Substitutions in a minibinder against an SRPBCC domain protein

The target was a ligand-binding SRPBCC domain-containing protein from Bacteroidota.

Target sequence: MTYQLKRTQQLYCDNASAWNFFSSPHNLSRITPKDMGFIVVSDLPDGNIYEGMIINYTVSPLLGIPLKWQTEIIQVDNEKSFTDFQKKGPYKLWHHHHEFFPNADGVLMIDTVNYELPFGIIGNIVHDLFIKKKLNNIFNYRYRVLEELFNK

Starting binder sequence: SAELEAARSPEVQQKWYEELKDMLGFDSSEEQKDRIARALLGLVRDLISSLRRLGRSRGAPSREELADVVIAAFRKFGSRLEELKAEAQQ

Backbone model:
């Protein structure tokens, strides 16, 4: 079963500033809760993402057990959108589309995550009970940090 | 359900074991990775067994009944994980 999480946030900055922040993999740890144990392990060049870029992480979401997470950037439309896709990791599917819409107040940012859990019906039950709330809390943290970074 | 019965297949579980082992990012021996992956598969097997038993009862299980089953399985896994950590330090 494919689930979707969609978040919208108005940022009070120009589009280039938002784009440069989100298109730099070095900034991911700044907007992810610390208890996730999120560590970028790739040796990443300076500069923005590009199509085909591979980013390797370690995450520790279950009882401190470090898991590998490998992301590919599968789509980039400069200053408009990009998509990251899990090549290897704890989800059966993880597809995260990022969109940036300039407007009178700055830029409207939309996150759309399509995801599936492993282990069939077992994953779906655990999702309904616990994982859906955990993911919402992760994105609520992201929202609060972005409010402080861009919307003081 | 048919999905729960399919999940009991040895071929499916062997594939899941290999995927879990490959996913571990812990800098540890192949033996320790094997033990942790087997404990994770044990968690999945416990969930399958418990959900099958709950599905045989009259009526649909409540959210609380489902949560109790899942919590119990994770507690057992947590205890096994602590045993494995203690063994690795000896």
């Amino acid at each position: 079963m494919t689930y979707q999480l969609k978040r919208t946030q108005q940022l009070y900055c120009d589009n280039a500033s938002a784009w440069n922040f989100f298109s730099s993999p070095h900034n991911l740890s700044r907007i992810t809760p610390k208890d996730m144990g999120f560590i970028v392990v790739s040796d990443l060049p300076d500069g923005n993402i590009y199509e085909g870029m591979i980013i390797n992480y370690t995450v520790s979401p279950l009882l401190g057990i470090p898991l590998k997470w490998q992301t590919e950037i599968i789509q980039v439309d400069n200053e408009k959108s990009f998509t990251d896709f899990q090549k290897k990791g704890p989800y059966k599917l993880w597809h995260h589309h990022h969109e940036f819409f300039p407007n009178a107040d700055g830029v409207l940012m939309i996150d759309t995550v399509n995801y599936e859990l492993p282990f069939g019906i077992i994953g779906n039950i655990v999702h309904d009970l616990f994982i859906k709330k955990k993911l919402n809390n992760i994105f609520n943290y992201r929202y609060r940090v972005l409010e402080e970074l861009f919307n003081k | 359900s048919a999905e729960l019965e399919a999940a009991r297949s040895p071929e499916v579980q062997q594939k899941w074991y290999e995927e879990l082992k490959d996913m571990l990012g812990f800098d540890s021996s192949e033996e320790q990775k094997d033990r942790i992956a087997r404990a994770l598969l044990g968690l999945v097997r416990d969930l399958i067994s418990s959900l099958r038993r709950l599905g045989r009862s009259r009526g649909a299980p409540s959210r609380e009944e489902l949560a109790d089953v899942v919590i119990a399985a994770f507690r057992k896994f947590g205890s096994r994980l602590e045993e494995l950590k203690a063994e690795a330090q000896q």

All structures and binding effects described here were predicted by computation, not measured.

The first step was G25A, in a binder loop, and with it the modelled complex seemed more tightly bound. The glycine had made a backbone-to-backbone hydrogen bond with target P66. Alanine kept that bond and also settled against target P66, L67 and K68. Its methyl group probably filled space along this edge of the target, and it may also have steadied the loop, since alanine is less flexible than glycine. G25A was carried forward in the working design.

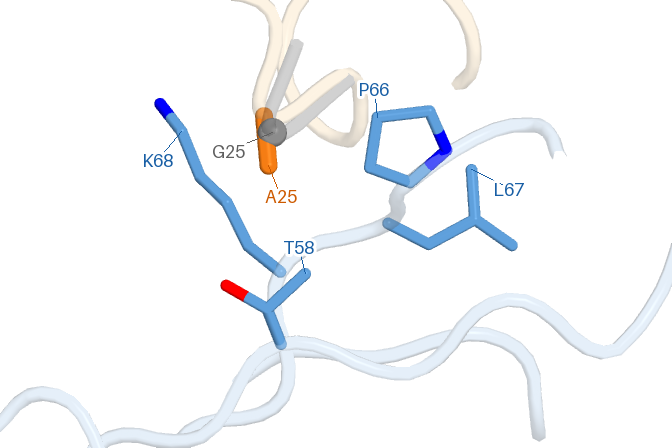
G25A beside target T58, P66, L67 and K68, with the old side chain in gray, the new one in orange and target residues in blue. Throughout, dashed lines are the polar contacts of just the one model drawn; some don't hold up in repeat predictions, and the text doesn't count them.

With L47K, in helix 3, the binder was predicted to hold the target far less firmly. Leucine had rested against target I122, whereas the lysine variant could not be placed reliably on the target, so its contacts were unknown. A likely cause was the cost of burying a charge against a hydrophobic side chain. Leucine stayed.

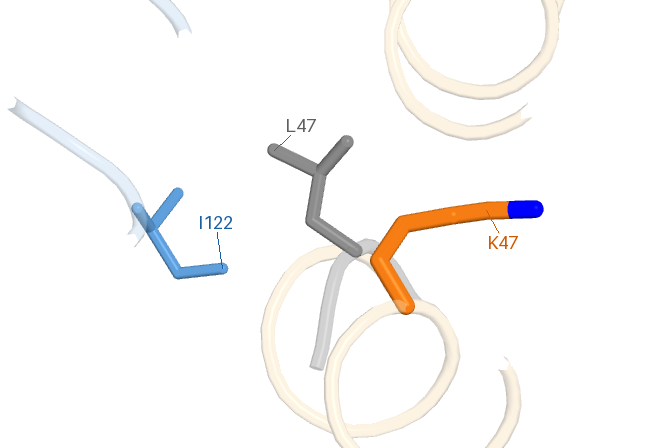
L47K shown with target I122.

For M23W, in helix 2, predicted affinity was essentially unaltered. Methionine had lain against target L67, G89 and P90. Tryptophan preserved the P90 contact and a backbone hydrogen bond to target K68, gave up L67, hydrogen-bonded to the G89 backbone and reached target P118 and F119. The gains and losses may have cancelled, and the substitution was not kept.

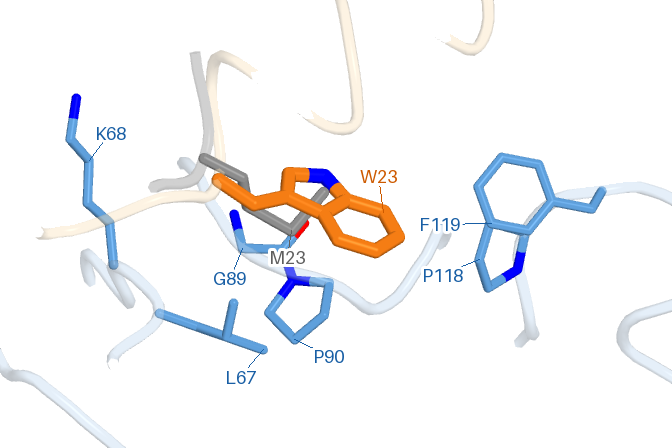
M23W among target L67, K68, G89, P90, P118 and F119.

The next substitution was L24F, in the loop after helix 2, and the computed hold was neither tighter nor looser. Leucine had only grazed the target from I65 to K68. Phenylalanine pressed more fully on I65 and L67, but binder M23 lost its contact with target P90, perhaps offsetting the gain. The working design retained L24.

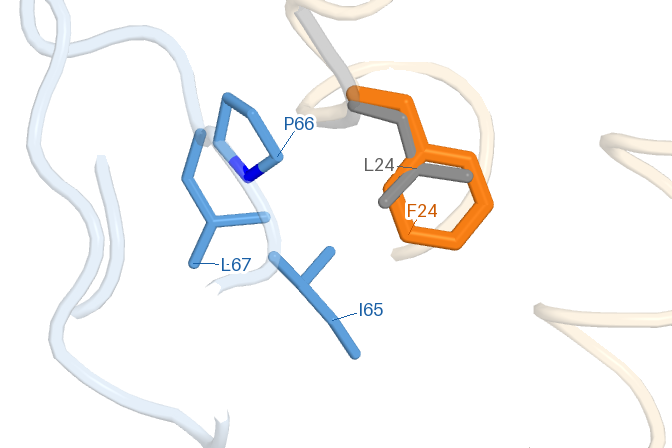
L24F next to target I65, P66 and L67.

F74M, in helix 4, gave no real change in predicted binding. Methionine met target L62 as phenylalanine had, and binder L81 picked up target L63. This suggested that the target's loop needed a hydrophobic partner here, though not necessarily an aromatic one. F74 remained.

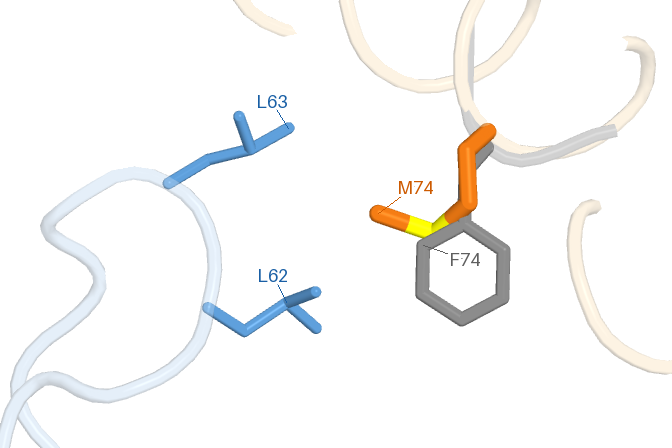
F74M beside target L62 and L63.

With L20F, in helix 2, the modelled complex seemed about as tightly bound as before. Both side chains leaned on target F119, so pairing aromatic rings brought no evident advantage. Elsewhere, binder L4, I36 and L81 gained hydrophobic contacts, while binder F26 left target I65 and binder R63 lost its hydrogen bond to the backbone of target L129. The substitution was set aside.

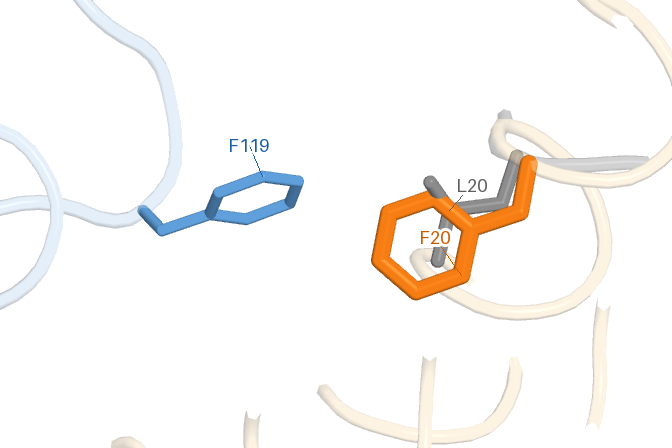
L20F shown with target F119.

With A67I, in helix 4, the binder was expected to hold the target about as firmly. Alanine had sat just within reach of target L129 and F130. Isoleucine made fuller contact with L129, but the losses included binder I71's contact with F130 and binder R63's bond to the L129 backbone. The extra bulk seemed only to trade contacts, and A67 stayed.

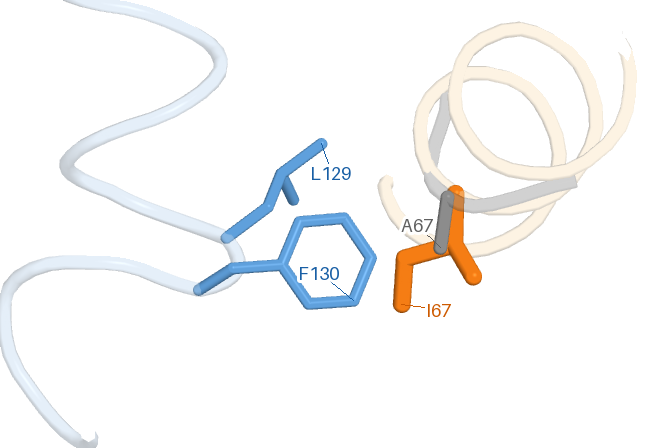
A67I near target L129 and F130.

For R63M, also in helix 4, predicted affinity was severely compromised. Arginine had lain along target L129 while hydrogen-bonding to the backbone of target D128 and L129. Methionine preserved the nonpolar contact but had no side-chain donor for those bonds. Backbone carbonyls near the end of a helix often lack partners, and the arginine probably satisfied them here. It was retained.

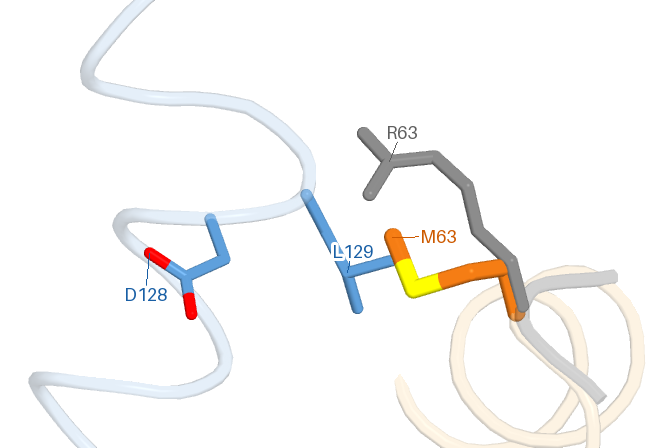
R63M beside target D128 and L129.

The next step made S1D, at the binder's amino terminus, and the computed hold became looser. Serine had only brushed target I121, and aspartate made no lasting contact with the target. A negative charge may have been unwelcome near that hydrophobic residue, but such sparse contacts did not really explain the result. S1 stayed.

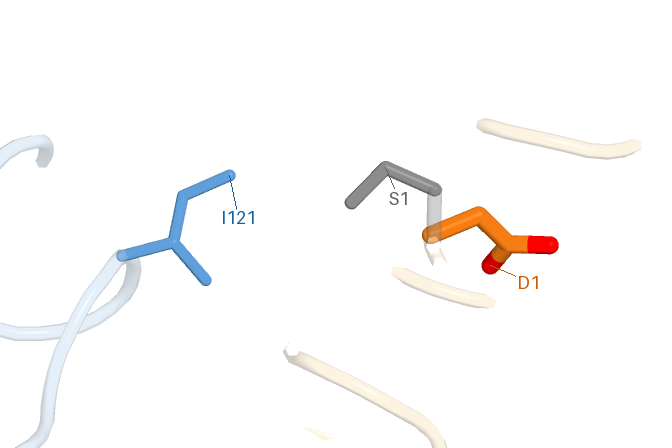
S1D shown with target I121.

E3L, in helix 1, made a worse binder in the prediction. Glutamate had rested on target I121, while leucine met target F119 and I122 in a shifted pose. New contacts appeared, including a salt bridge from binder R63 to target D128, but binder L4, L20 and I48 came away from target I121, F119 and I122, respectively. The added hydrophobic group may have drawn the binder into a poorer overall fit, and it was dropped.

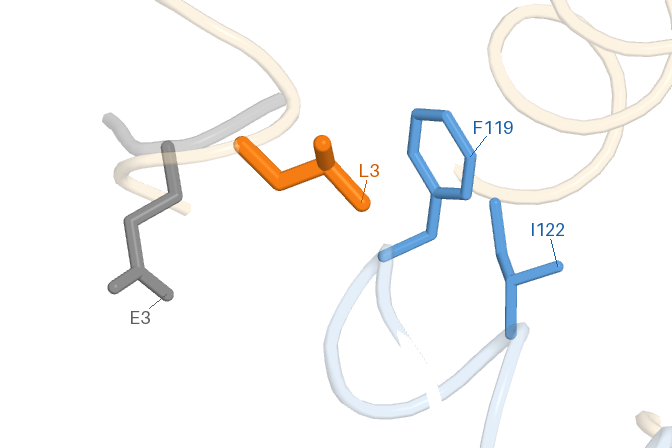
E3L with target F119 and I122, the old binder overlaid on the new pose.

With L43D, in helix 3, the modelled complex seemed much more loosely bound. Neither side chain touched the target consistently, yet binder M23, L51 and F77 lost target G89, I125 and L62, respectively, and binder K15 came near the similarly charged target K92. Leucine plausibly supported the binder's own fold, which a charged residue poorly suited to helices could disturb. L43 was kept.

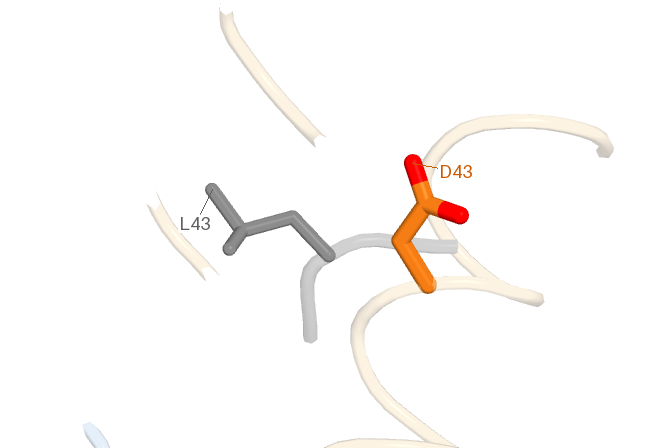
L43D in the binder, with no target residue near enough to be drawn.

With L24S, the binder was predicted to hold the target less firmly. Serine still grazed target P66 and K68 but lacked leucine's light contacts with target I65 and L67. Since phenylalanine had been tolerated, this loop position appeared to need a sizeable hydrophobic side chain, even one making little direct contact. The working design was unchanged.

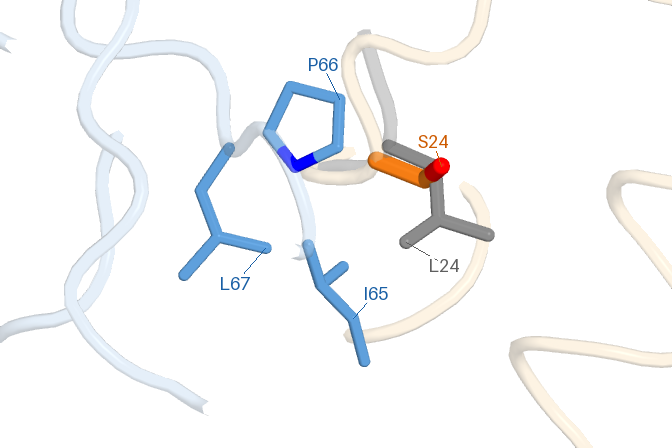
L24S next to target I65, P66 and L67.

For A67Y, computed affinity stayed about the same. Tyrosine lay against target F130, which alanine had scarcely reached. As with isoleucine, binder R63 lost its bond to target L129 and binder F26 left target I65. Position 67 apparently had room for larger residues without profiting from them, and alanine remained.

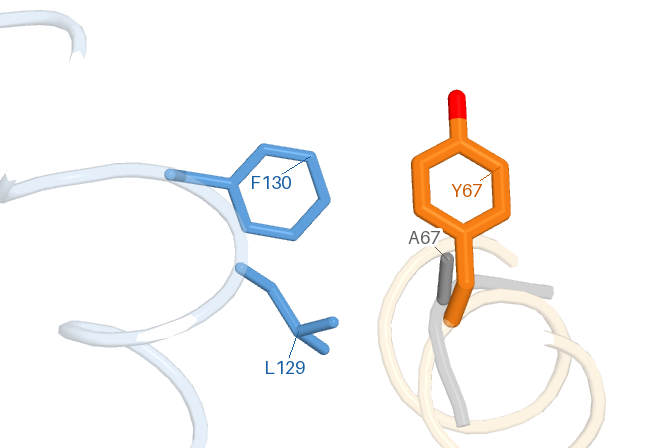
A67Y near target L129 and F130.

The substitution R63Y came next, and the predicted hold was looser. Tyrosine maintained contact with target L129 but did not replace arginine's hydrogen bonds, echoing methionine at a smaller cost. Because other steps had lost the L129 bond without penalty, the bond to target D128, or the positive charge itself, probably mattered more. R63 stayed.

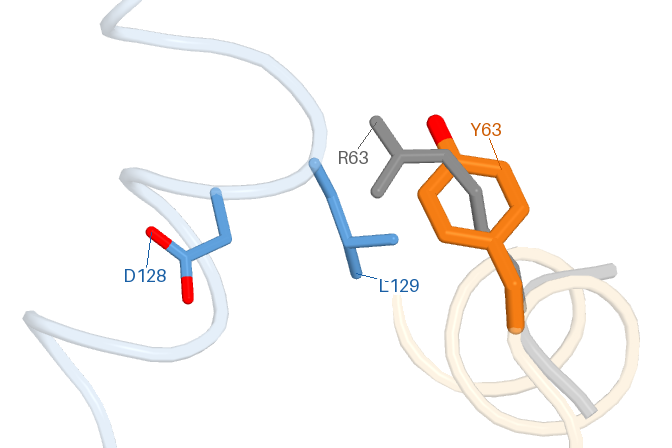
R63Y beside target D128 and L129.

L20I, in helix 2, gave a better binder by prediction. Isoleucine sat against target F119 as leucine had, and binder F26 lost its contact with target I65, so the contacts alone did not explain the improvement. Isoleucine branches closer to the backbone than leucine or phenylalanine, and that shape may have fitted F119 more snugly. L20I joined the working design.

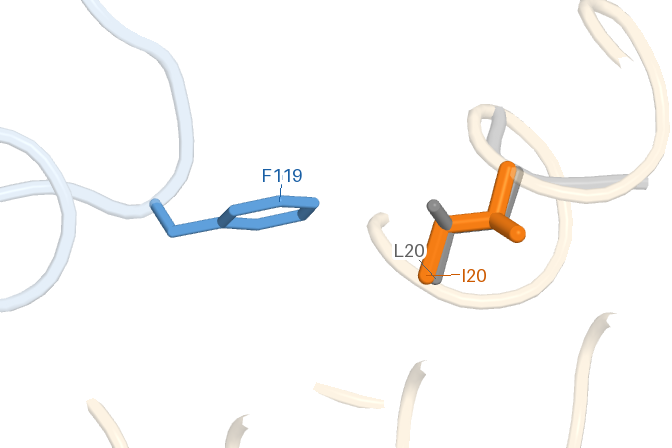
L20I shown with target F119.

The best design overall carried G25A and L20I. It was predicted to bind better than the starting design, and its interface was modelled with confidence.

Final binder sequence: SAELEAARSPEVQQKWYEEIKDMLAFDSSEEQKDRIARALLGLVRDLISSLRRLGRSRGAPSREELADVVIAAFRKFGSRLEELKAEAQQ

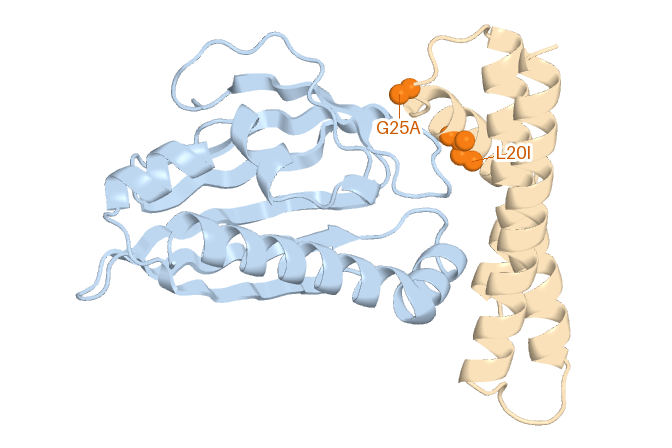
The whole final complex, with the target in pale blue, the binder in pale orange and the side chains from G25A and L20I as orange spheres.

Taken together, the predictions favored a broad hydrophobic face secured by hydrogen bonds to the target's backbone. Binder W16, I20 and V44 covered target F119, with isoleucine the best residue tried at position 20. Binder E3 and L4 met target I121, and binder L47, I48 and L51 lined target I122 and I125. In helix 4, binder L66, V70 and I71 covered target L129 and F130, while binder F74, F77 and L81 faced the target loop bearing L62, L63 and I65. Many of these positions were never varied, so their roles rested on the modelled contacts alone.

Along target P66 to K68, where binder residues 23 and 25 bonded backbone to backbone, the predictions favored alanine over glycine at 25 and a large hydrophobic residue at 24. At binder position 63 they favored arginine, able to donate hydrogen bonds to the backbone around target D128. Extra bulk at binder positions 20, 23, 24 and 67 brought no predicted benefit, nor did methionine at 74. The changes to avoid in the binder were charges in place of L43 or L47, replacement of R63, serine at 24, aspartate at 1 and leucine at 3.